# Shaping a minibinder against a DUF4253 protein

The target is a DUF4253 domain-containing protein from Kitasatospora, and the sequence used here may be just one domain of it.

Target sequence: MGYHGWWMLGVVPDGAAAAVRWPGRPAGAAASLAWWREHPGADRERLRVLFESWGHEEGEEEQLDETRWELLRMLEGRPEQERWAFGVRKAFPFHALAFALGPDGVERLPGWAGEFVWDAGQVRERLPEVEAVLGVTGAAREAAFGRAAEWLAGVGDGDGQVAELFEEPLRVLRAAARAGEGAMGVEMVF

The binding site brings together the target's two termini, several strands and a helix. A 65-residue minibinder faces it mainly with helices 1 and 3.

Starting binder: MSIEDQLLDSQEEYVEEAIEELEERGIENVEEIKEFFRDILEYGRKRNDVEAVFELAKLIRRIFR

Here is the predicted structure of the unmutated complex.
């Protein structure tokens, strides 16, 4: 019996970041990236273990689930162009993106492991960096998409939709910037 | 397809797999359990209530994992 890991992003009110009190990066985040940088040839199995360590402790995850639902409820009724969801069987979608980008790309993305809540100022200030990380073109795009597809195939979910992992987060953040609003991302099992 | 529909489809797949597992284990009251699970799935789809179905799926995950 399996589960689907879902990554969900959307536009939220400017006040959401203050109201929700997202905890930020877990204590082990920097160490995990440092380890990855020191092991650039780490194989798939080692990276799988590393990526799976990016979650929070079980008790913290239960508390975070309440916060994740608070954010998701803010997406109710939003136009589809202001929201996005992506599901992967038996894995989290962000891991495919992480494999494609490497530790430097992951470090430059919002929040941690795909989860964040930004007010409108943060969206405006930080969107250019997200554009630089995800807005790959040409040969770099082909290579990054190939790595993401390779990761998904390895968990038994290889299809041709890896472009969404790069393009849709940018679409949502751009929509938030245009509206002068905040943005959120969460990963949950459904 | 809306995000809510996508999440409900994912949950339905998970719940149906759980039903198959219960049948394979030979649970005596499996037909009552199937009816209950499917009633909740139907409720969630009709009301677009992803959270109600998520709570069922969470309970199932605790039972099997």
């Amino acid at each position: 019996m399996g589960y689907h890991g879902w990554w969900m992003l959307g536009v939220v009110p400017d006040g959401a970041a203050a109201a929700v009190r997202w905890p930020g990066r877990p204590a082990g985040a920097a160490a995990s990236l440092a380890w990855w940088r020191e092991h650039p040839g780490a194989d798939r199995e080692r990276l799988r273990v590393l990526f799976e360590s990016w979650g929070h402790e079980e008790g913290e995850e239960e508390q975070l689930d309440e916060t994740r639902w608070e954010l998701l409820r803010m997406l109710e009724g939003r136009p589809e162009q202001e929201r996005w969801a992506f599901g992967v069987r038996k894995a989290f979608p962000f891991h495919a993106l992480a494999f494609a980008l490497g530790p430097d790309g992951v470090e430059r993305l919002p929040g941690w492991a795909g989860e964040f809540v930004w007010d409108a100022g943060q969206v405006r200030e930080r969107l250019p960096e997200v554009e630089a990380v995800l807005g790959v073109t040409g040969a770099a795009r082909e290579a990054a998409f190939g790595r993401a597809a390779e990761w998904l195939a390895g968990v038994g979910d290889g299809d041709g939709q890896v472009a969404e992992l790069f393009e849709e987060p940018l679409r949502v953040l751009r929509a938030a910037a245009r509206a002068g609003e905040g943005a959120m991302g969460v990963e949950m099992v459904f | 397809m809306s995000i809510e529909d996508q999440l409900l489809d994912s949950q339905e797949e998970y719940v149906e797999e759980a039903i198959e597992e219960l049948e394979e284990r030979g649970i005596e009251n499996v037909e009552e359990i199937k009816e209950f699970f499917r009633d909740i799935l139907e409720y969630g789809r009709k009301r677009n209530d992803v959270e109600a179905v998520f709570e069922l799926a969470k309970l199932i995950r605790r039972i099997f994992r």

All structures and binding effects here are a prediction model's estimates, not measurements. Each variant is built on the current lead and compared with it, beginning with the starting binder. Mutations are always in the binder, and target residues are marked as such.

## Helix 1 and the chain ends

Problem: What does Leu7Ile + Glu13Lys do in helix 1?

Solution: The predicted effect is negative. Ile7 keeps leucine's contacts with target Trp6 and Phe190 but misses Met8. Lys13 gives up the salt bridge to target Arg89 and finds no stable partner. Either loss could outweigh the packing gained elsewhere.

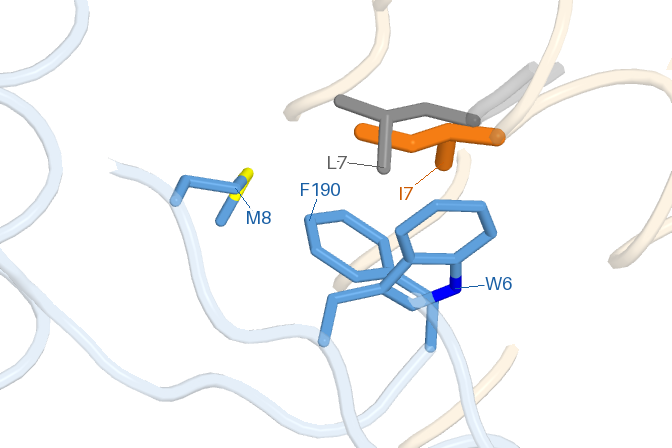
Leu7Ile beside target Trp6, Met8 and Phe190, with the old side chain gray, the new one orange and target residues blue. In every panel, a dashed line is a polar contact in that particular model; a bond that most other predictions lack is treated as absent in the text.

Problem: How does Ser2Glu fare in the binder's N-terminal loop?

Solution: Computed binding drops sharply. Ser2 only grazes target Glu80, and the variant cannot be placed reliably. A larger side chain may be unwelcome here, perhaps especially an acid beside another acid.

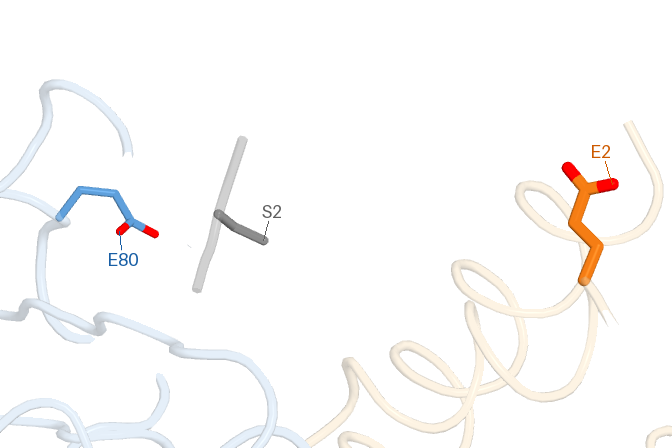
Ser2Glu near target Glu80, with the variant overlaid on the earlier design's pose.

Problem: What about Arg65Tyr at the binder's C-terminus?

Solution: Computed binding goes down. Arg65 has no lasting contact, whereas tyrosine lies against target Met1 and hydrogen-bonds to its backbone. However, Ala18 loses target Met1 and Arg61 loses target Val189, so the new contact may come at their expense.

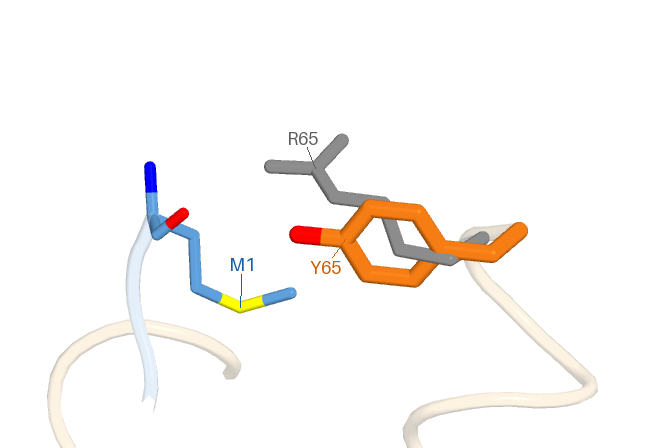
Arg65Tyr beside target Met1.

Problem: How does helix 1 respond to Leu7Asp + Tyr14His?

Solution: The predicted effect is strongly negative, and the binding pose becomes uncertain. In the current lead, Leu7 rests on target Trp6, Met8 and Phe190, and Tyr14 covers target Met1, Gly2 and Tyr3. Burying an acid in leucine's hydrophobic surroundings is probably costly, though His14 may contribute.

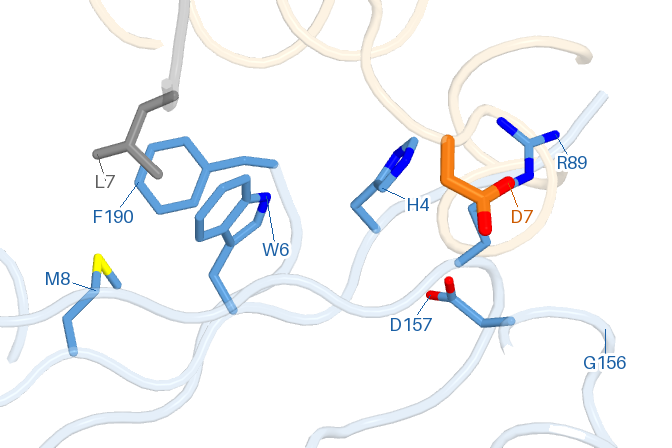
Leu7Asp overlaid on the earlier design's pose, with target residues including Trp6, Met8 and Phe190.

## Around the target's Trp69 and Phe190

Problem: What happens with Glu51Trp in helix 3?

Solution: Computed binding falls. Glu51 touches target Trp69 and pairs with Arg73. Tryptophan trades that salt bridge for packing across target Trp69, Leu72, Arg73 and Glu76, plus a hydrogen bond to Glu76. Meanwhile, Val50 loses target Phe190 and Phe54 loses target Met188, suggesting that the bulky ring unsettles its neighbours.

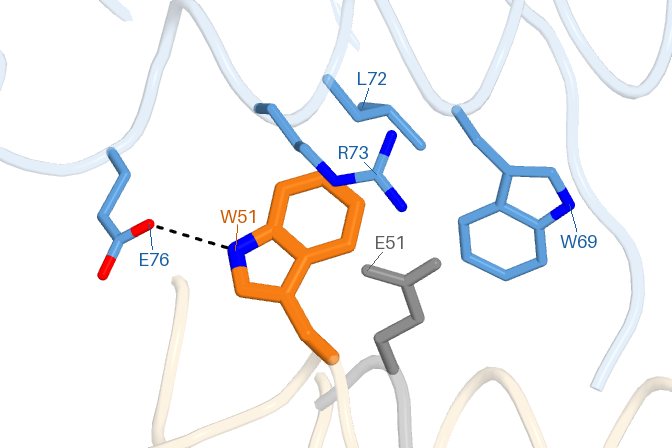
Glu51Trp with target Trp69, Leu72, Arg73 and Glu76.

Problem: Where does Gln11Met + Tyr14Val take helix 1?

Solution: The predicted effect is positive, making this the current lead. Met11 keeps glutamine's contact with target Phe190 using a less polar side chain. Val14 leaves tyrosine's N-terminal partners for target His4 and Phe190, and Ala57 also reaches that phenylalanine. Hydrophobic enclosure of the ring plausibly helps, although neither mutation is tested alone.

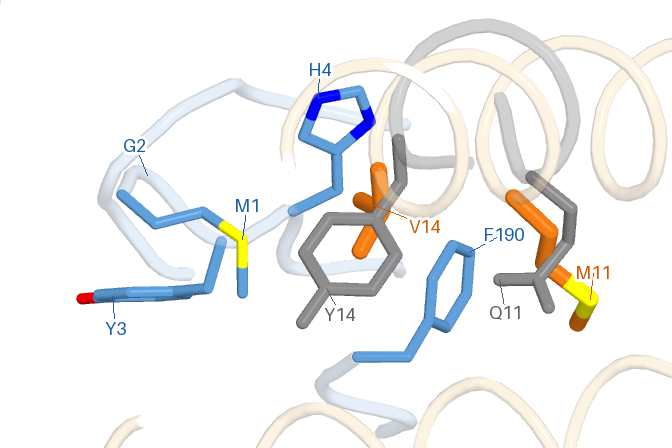
Gln11Met + Tyr14Val with target Met1, Gly2, Tyr3, His4 and Phe190.

Problem: What is the effect of Ala57Ile in helix 3?

Solution: Computed binding goes up, and Ile57 joins the current lead. Both residues touch target Phe190, but isoleucine offers more hydrophobic surface and probably fills the space better. Nearby, Arg61 gains packing with target Met1 and hydrogen bonds to the backbones of target Gly2 and Phe190.

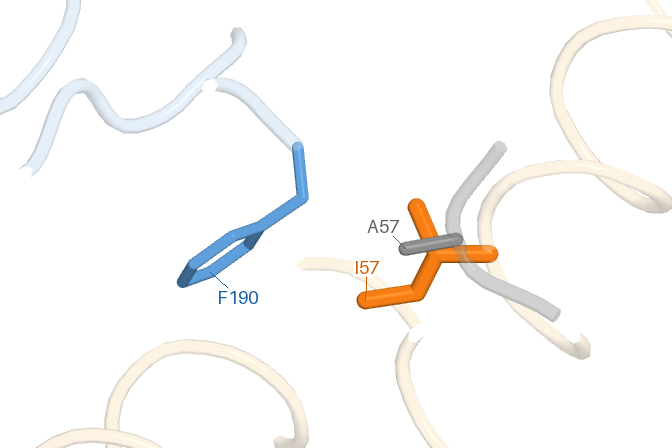
Ala57Ile beside target Phe190.

Problem: What does Val14Leu + Phe64Tyr do across the two helices?

Solution: The predicted effect is neutral, so the current lead stays. Leu14 adds target Met1, Gly2 and Tyr3 to valine's partners, His4 and Phe190. However, Tyr64 lacks phenylalanine's contact with target Met1, and Arg61 loses target Tyr3. The gains and losses may cancel.

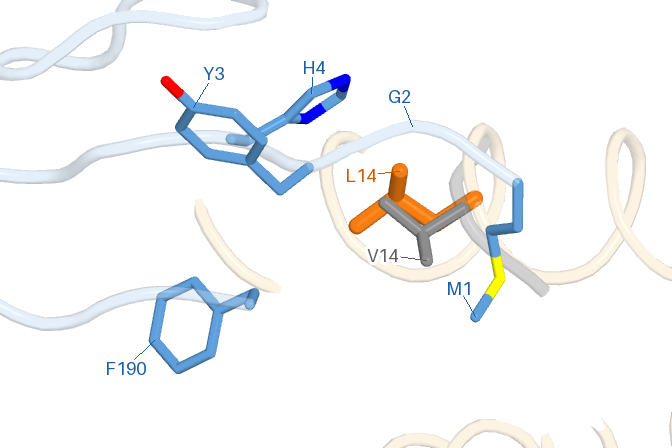
Val14Leu with target Met1, Gly2, Tyr3, His4 and Phe190.

Problem: How about Glu17Asn in helix 1 + Phe54Gly in helix 3?

Solution: Computed binding declines. Glu17 only brushes the target's N-terminus, so little seems lost when Asn17 makes no regular contact. Phe54, by contrast, spans target Trp69, Met188 and Phe190, while glycine scarcely reaches Trp69. The missing ring is the likelier cause, and glycine also tends to destabilize helices.

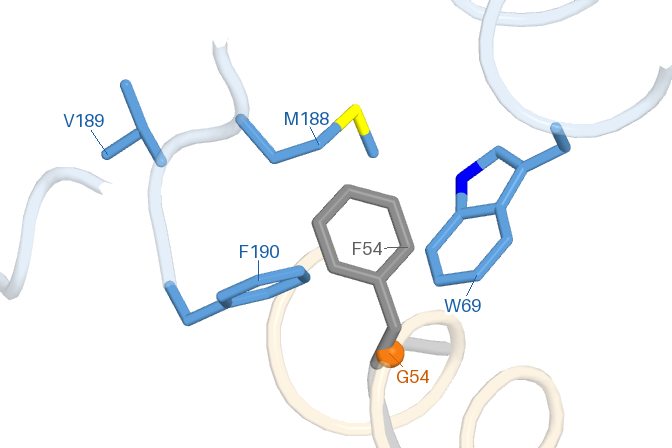
Phe54Gly with target Trp69, Met188, Val189 and Phe190.

## Helix 3 and the target's termini

Problem: What follows from Arg61Phe, late in helix 3?

Solution: The predicted effect is negative. Arg61 lies against target Met1 and Tyr3 and hydrogen-bonds to the backbones of Gly2 and Phe190. Phenylalanine touches target Met1 and Phe190, but its ring cannot form those bonds, which probably explains the drop.

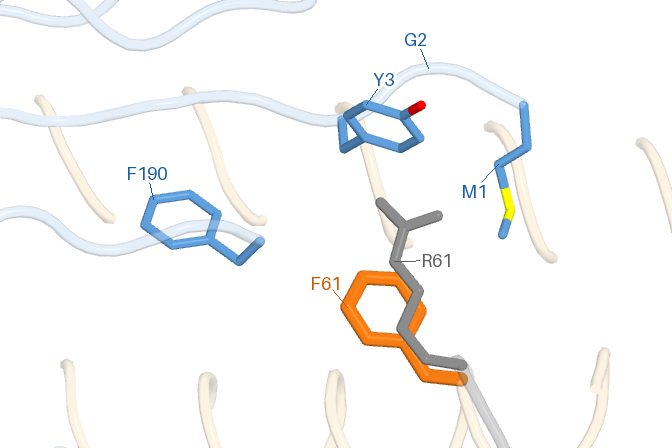
Arg61Phe with target Met1, Gly2, Tyr3 and Phe190.

Problem: How does helix 3 take Glu51Asp + Phe64Tyr?

Solution: Computed binding goes down steeply. The shorter Asp51 retains the salt bridge to target Arg73 but loses Trp69. Tyr64 holds on to target Met1, while Arg61 loses target Tyr3. Since Phe64Tyr also appears in a neutral variant, suspicion falls on position 51, though the evidence is indirect.

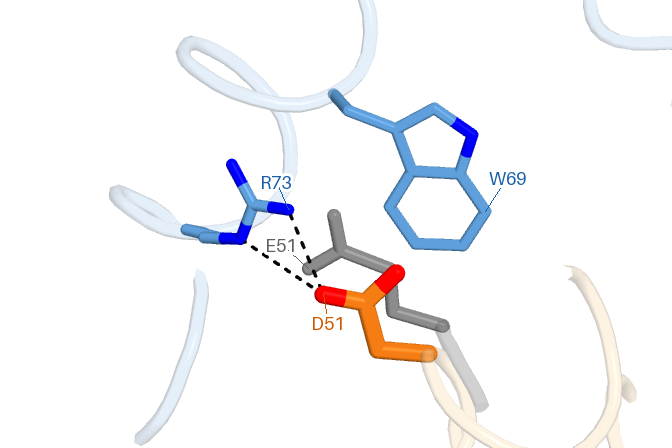
Glu51Asp with target Trp69 and Arg73.

## Helix 1 along the target's strands

Problem: What comes of Ile3Arg + Glu13Thr in helix 1?

Solution: The predicted effect is severely negative, with no dependable pose. In the current lead, Ile3 nestles against target Arg83, Trp84 and Ala85, while Glu13 touches target His4 and pairs with Arg89. Arginine would bring positive charge close to target Arg83, and threonine cannot form a salt bridge. Either could be responsible.

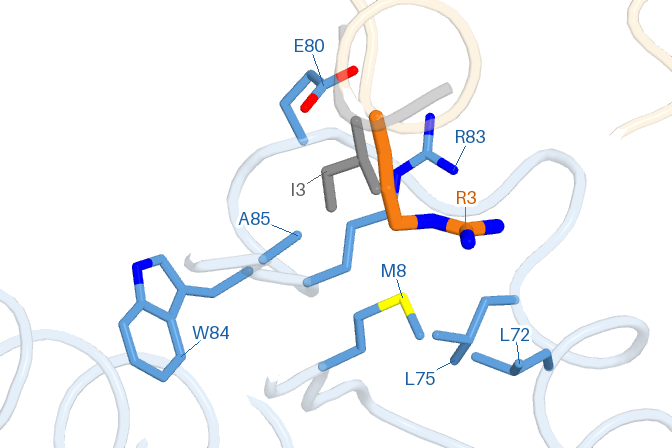
Ile3Arg with target residues including Arg83, Trp84 and Ala85.

Problem: And Ser2Met + Glu13Met, in the N-terminal loop and helix 1?

Solution: Computed binding suffers a large drop. Met2 makes fuller contact with target Glu80 than serine does. Met13 keeps target His4 but forfeits the salt bridge to Arg89. That recurring loss is a plausible cause, although enlarging position 2 has also fared badly before.

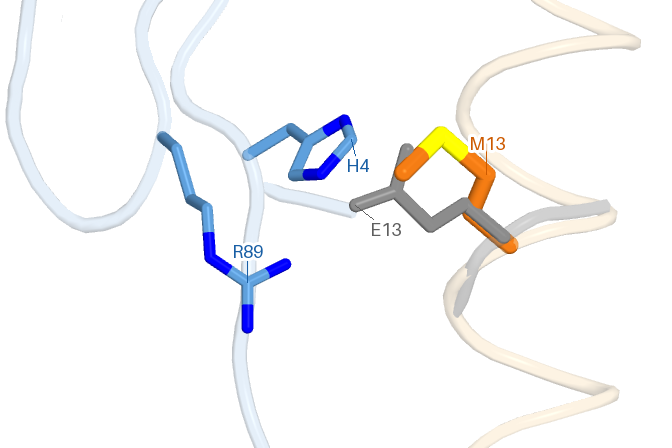
Glu13Met with target His4 and Arg89.

## The face of the target's helix

Problem: What does Glu4Phe in helix 1 + Glu51Phe in helix 3 do?

Solution: Computed binding is essentially unchanged, and the current lead stays. Phe4 leaves a salt bridge with target Arg83 and possible repulsion from Glu80, settling on target Leu72, Arg73 and Glu76 with a backbone hydrogen bond to Glu76. Phe51 keeps target Trp69 without the Arg73 salt bridge. New packing may offset the lost charge pairs.

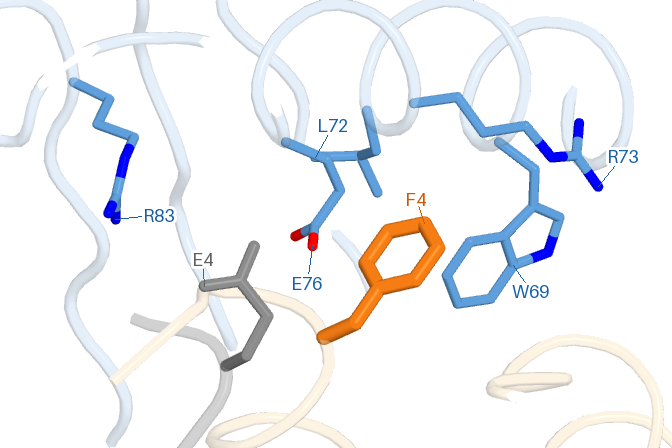
Glu4Phe with target Trp69, Leu72, Arg73, Glu76 and Arg83.

Problem: What is the result of Glu51Asn + Ile57Gln in helix 3?

Solution: The predicted effect is heavily negative. Asn51 keeps target Trp69 and swaps the Arg73 salt bridge for a hydrogen bond. Gln57 still touches target Phe190 and adds packing and a backbone hydrogen bond at Val189. However, Arg61 loses its hold on target Met1, Gly2 and Tyr3. That loss and the polar group beside Phe190 may both matter.

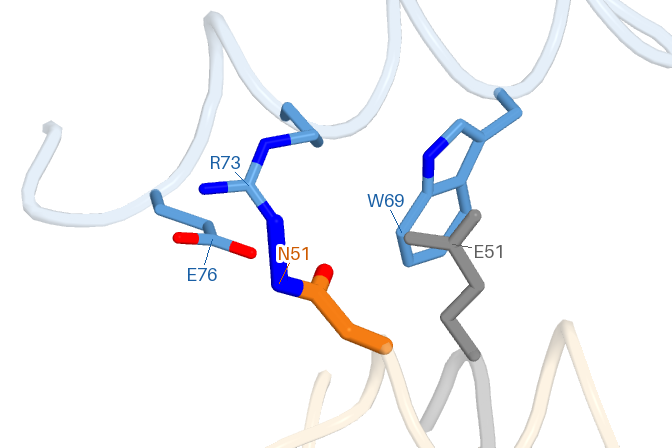
Glu51Asn with target Trp69, Arg73 and Glu76.

Problem: How does Glu51Arg + Glu55Asp play out in the same helix?

Solution: Computed binding rises, and this variant becomes the current lead. Arg51 preserves packing on target Trp69 while switching salt-bridge partner from Arg73 to Glu66. Glu21 and Arg61 also gain contacts with target Met1. Position 55 has no persistent target contact either way, so arginine is the likelier contributor, though it is not tested alone.

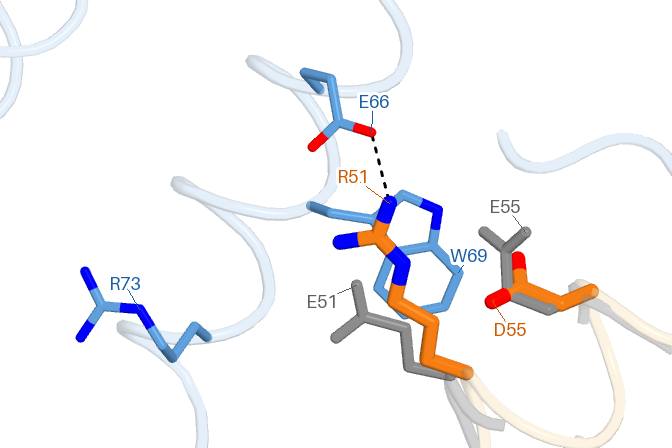
Glu51Arg + Glu55Asp with target Glu66, Trp69 and Arg73.

## Beside the target's Met1

Problem: What does Glu21Met change in helix 1?

Solution: The predicted effect is negligible, and Glu21 stays. Methionine keeps the packing against target Met1 but drops the hydrogen bond to its backbone. That bond may be worth little at the edge of the site.

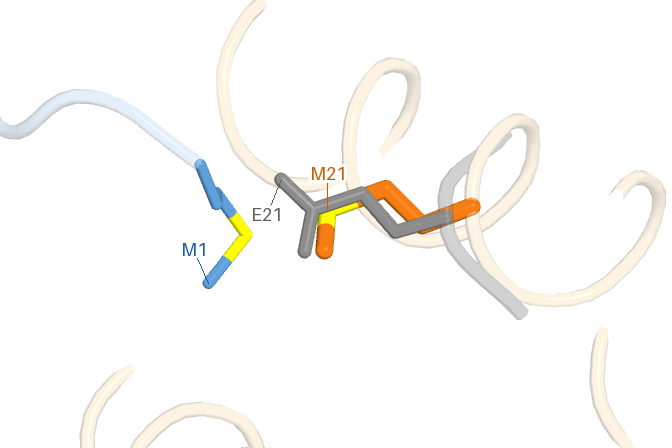
Glu21Met beside target Met1.

Problem: What about Ala18Gly, a turn earlier?

Solution: Computed binding holds level, so Ala18 stays. Glycine loses most of alanine's contact with target Met1, while Glu17 gains a hydrogen bond to the backbone of target Gly2. The methyl group appears dispensable, or its loss is compensated.

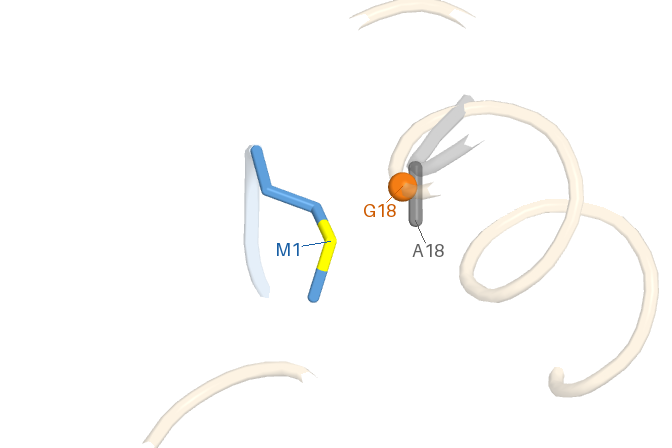
Ala18Gly beside target Met1.

## What this target wants

The best design carries Gln11Met + Tyr14Val + Glu51Arg + Glu55Asp + Ala57Ile. Its predicted binding is far better than the starting binder's, and its interface is modelled with confidence.

Final binder: MSIEDQLLDSMEEVVEEAIEELEERGIENVEEIKEFFRDILEYGRKRNDVRAVFDLIKLIRRIFR

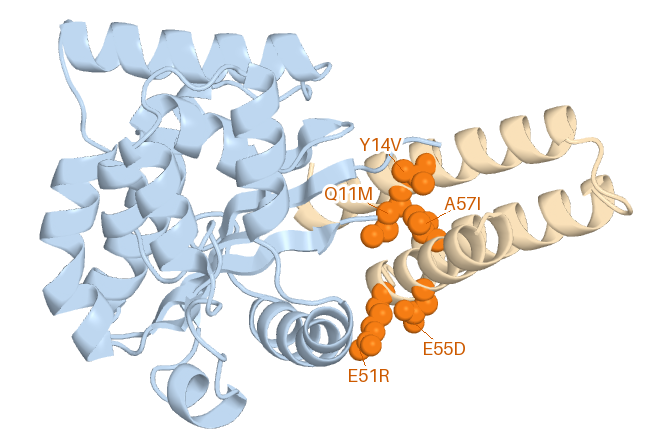
The whole final complex, with the target pale blue, the binder pale orange and side chains that differ from the start as orange spheres.

The predictions favor a hydrophobic cluster around target Phe190, built from binder Met11, Val14, Phe54 and Ile57. Position 57 has the most direct support, preferring isoleucine to alanine. Along helix 1, they favor keeping Ile3 against target Arg83, Trp84 and Ala85, and Leu7 against target Trp6 and Met8. Binder Ser10 hydrogen-bonds to target His4 and Trp6, but is never varied.

Around this core, the predictions favor long, charged side chains on the binder: Glu13 pairing with target Arg89, Arg51 lying on target Trp69 and reaching Glu66, and Arg61 bonding to the backbone at both target termini. Positions 18 and 21 appear more forgiving.

Glutamate at binder position 2, tryptophan at 51, phenylalanine at 61 and tyrosine at 65 each lower computed binding on their own. Paired mutations also argue, less directly, against charge at 3 or 7, removing the acid at 13, short polar residues at 51, glycine at 54 and glutamine at 57. Across these predictions, extra contacts are no guarantee of a gain, especially when neighbouring residues lose theirs.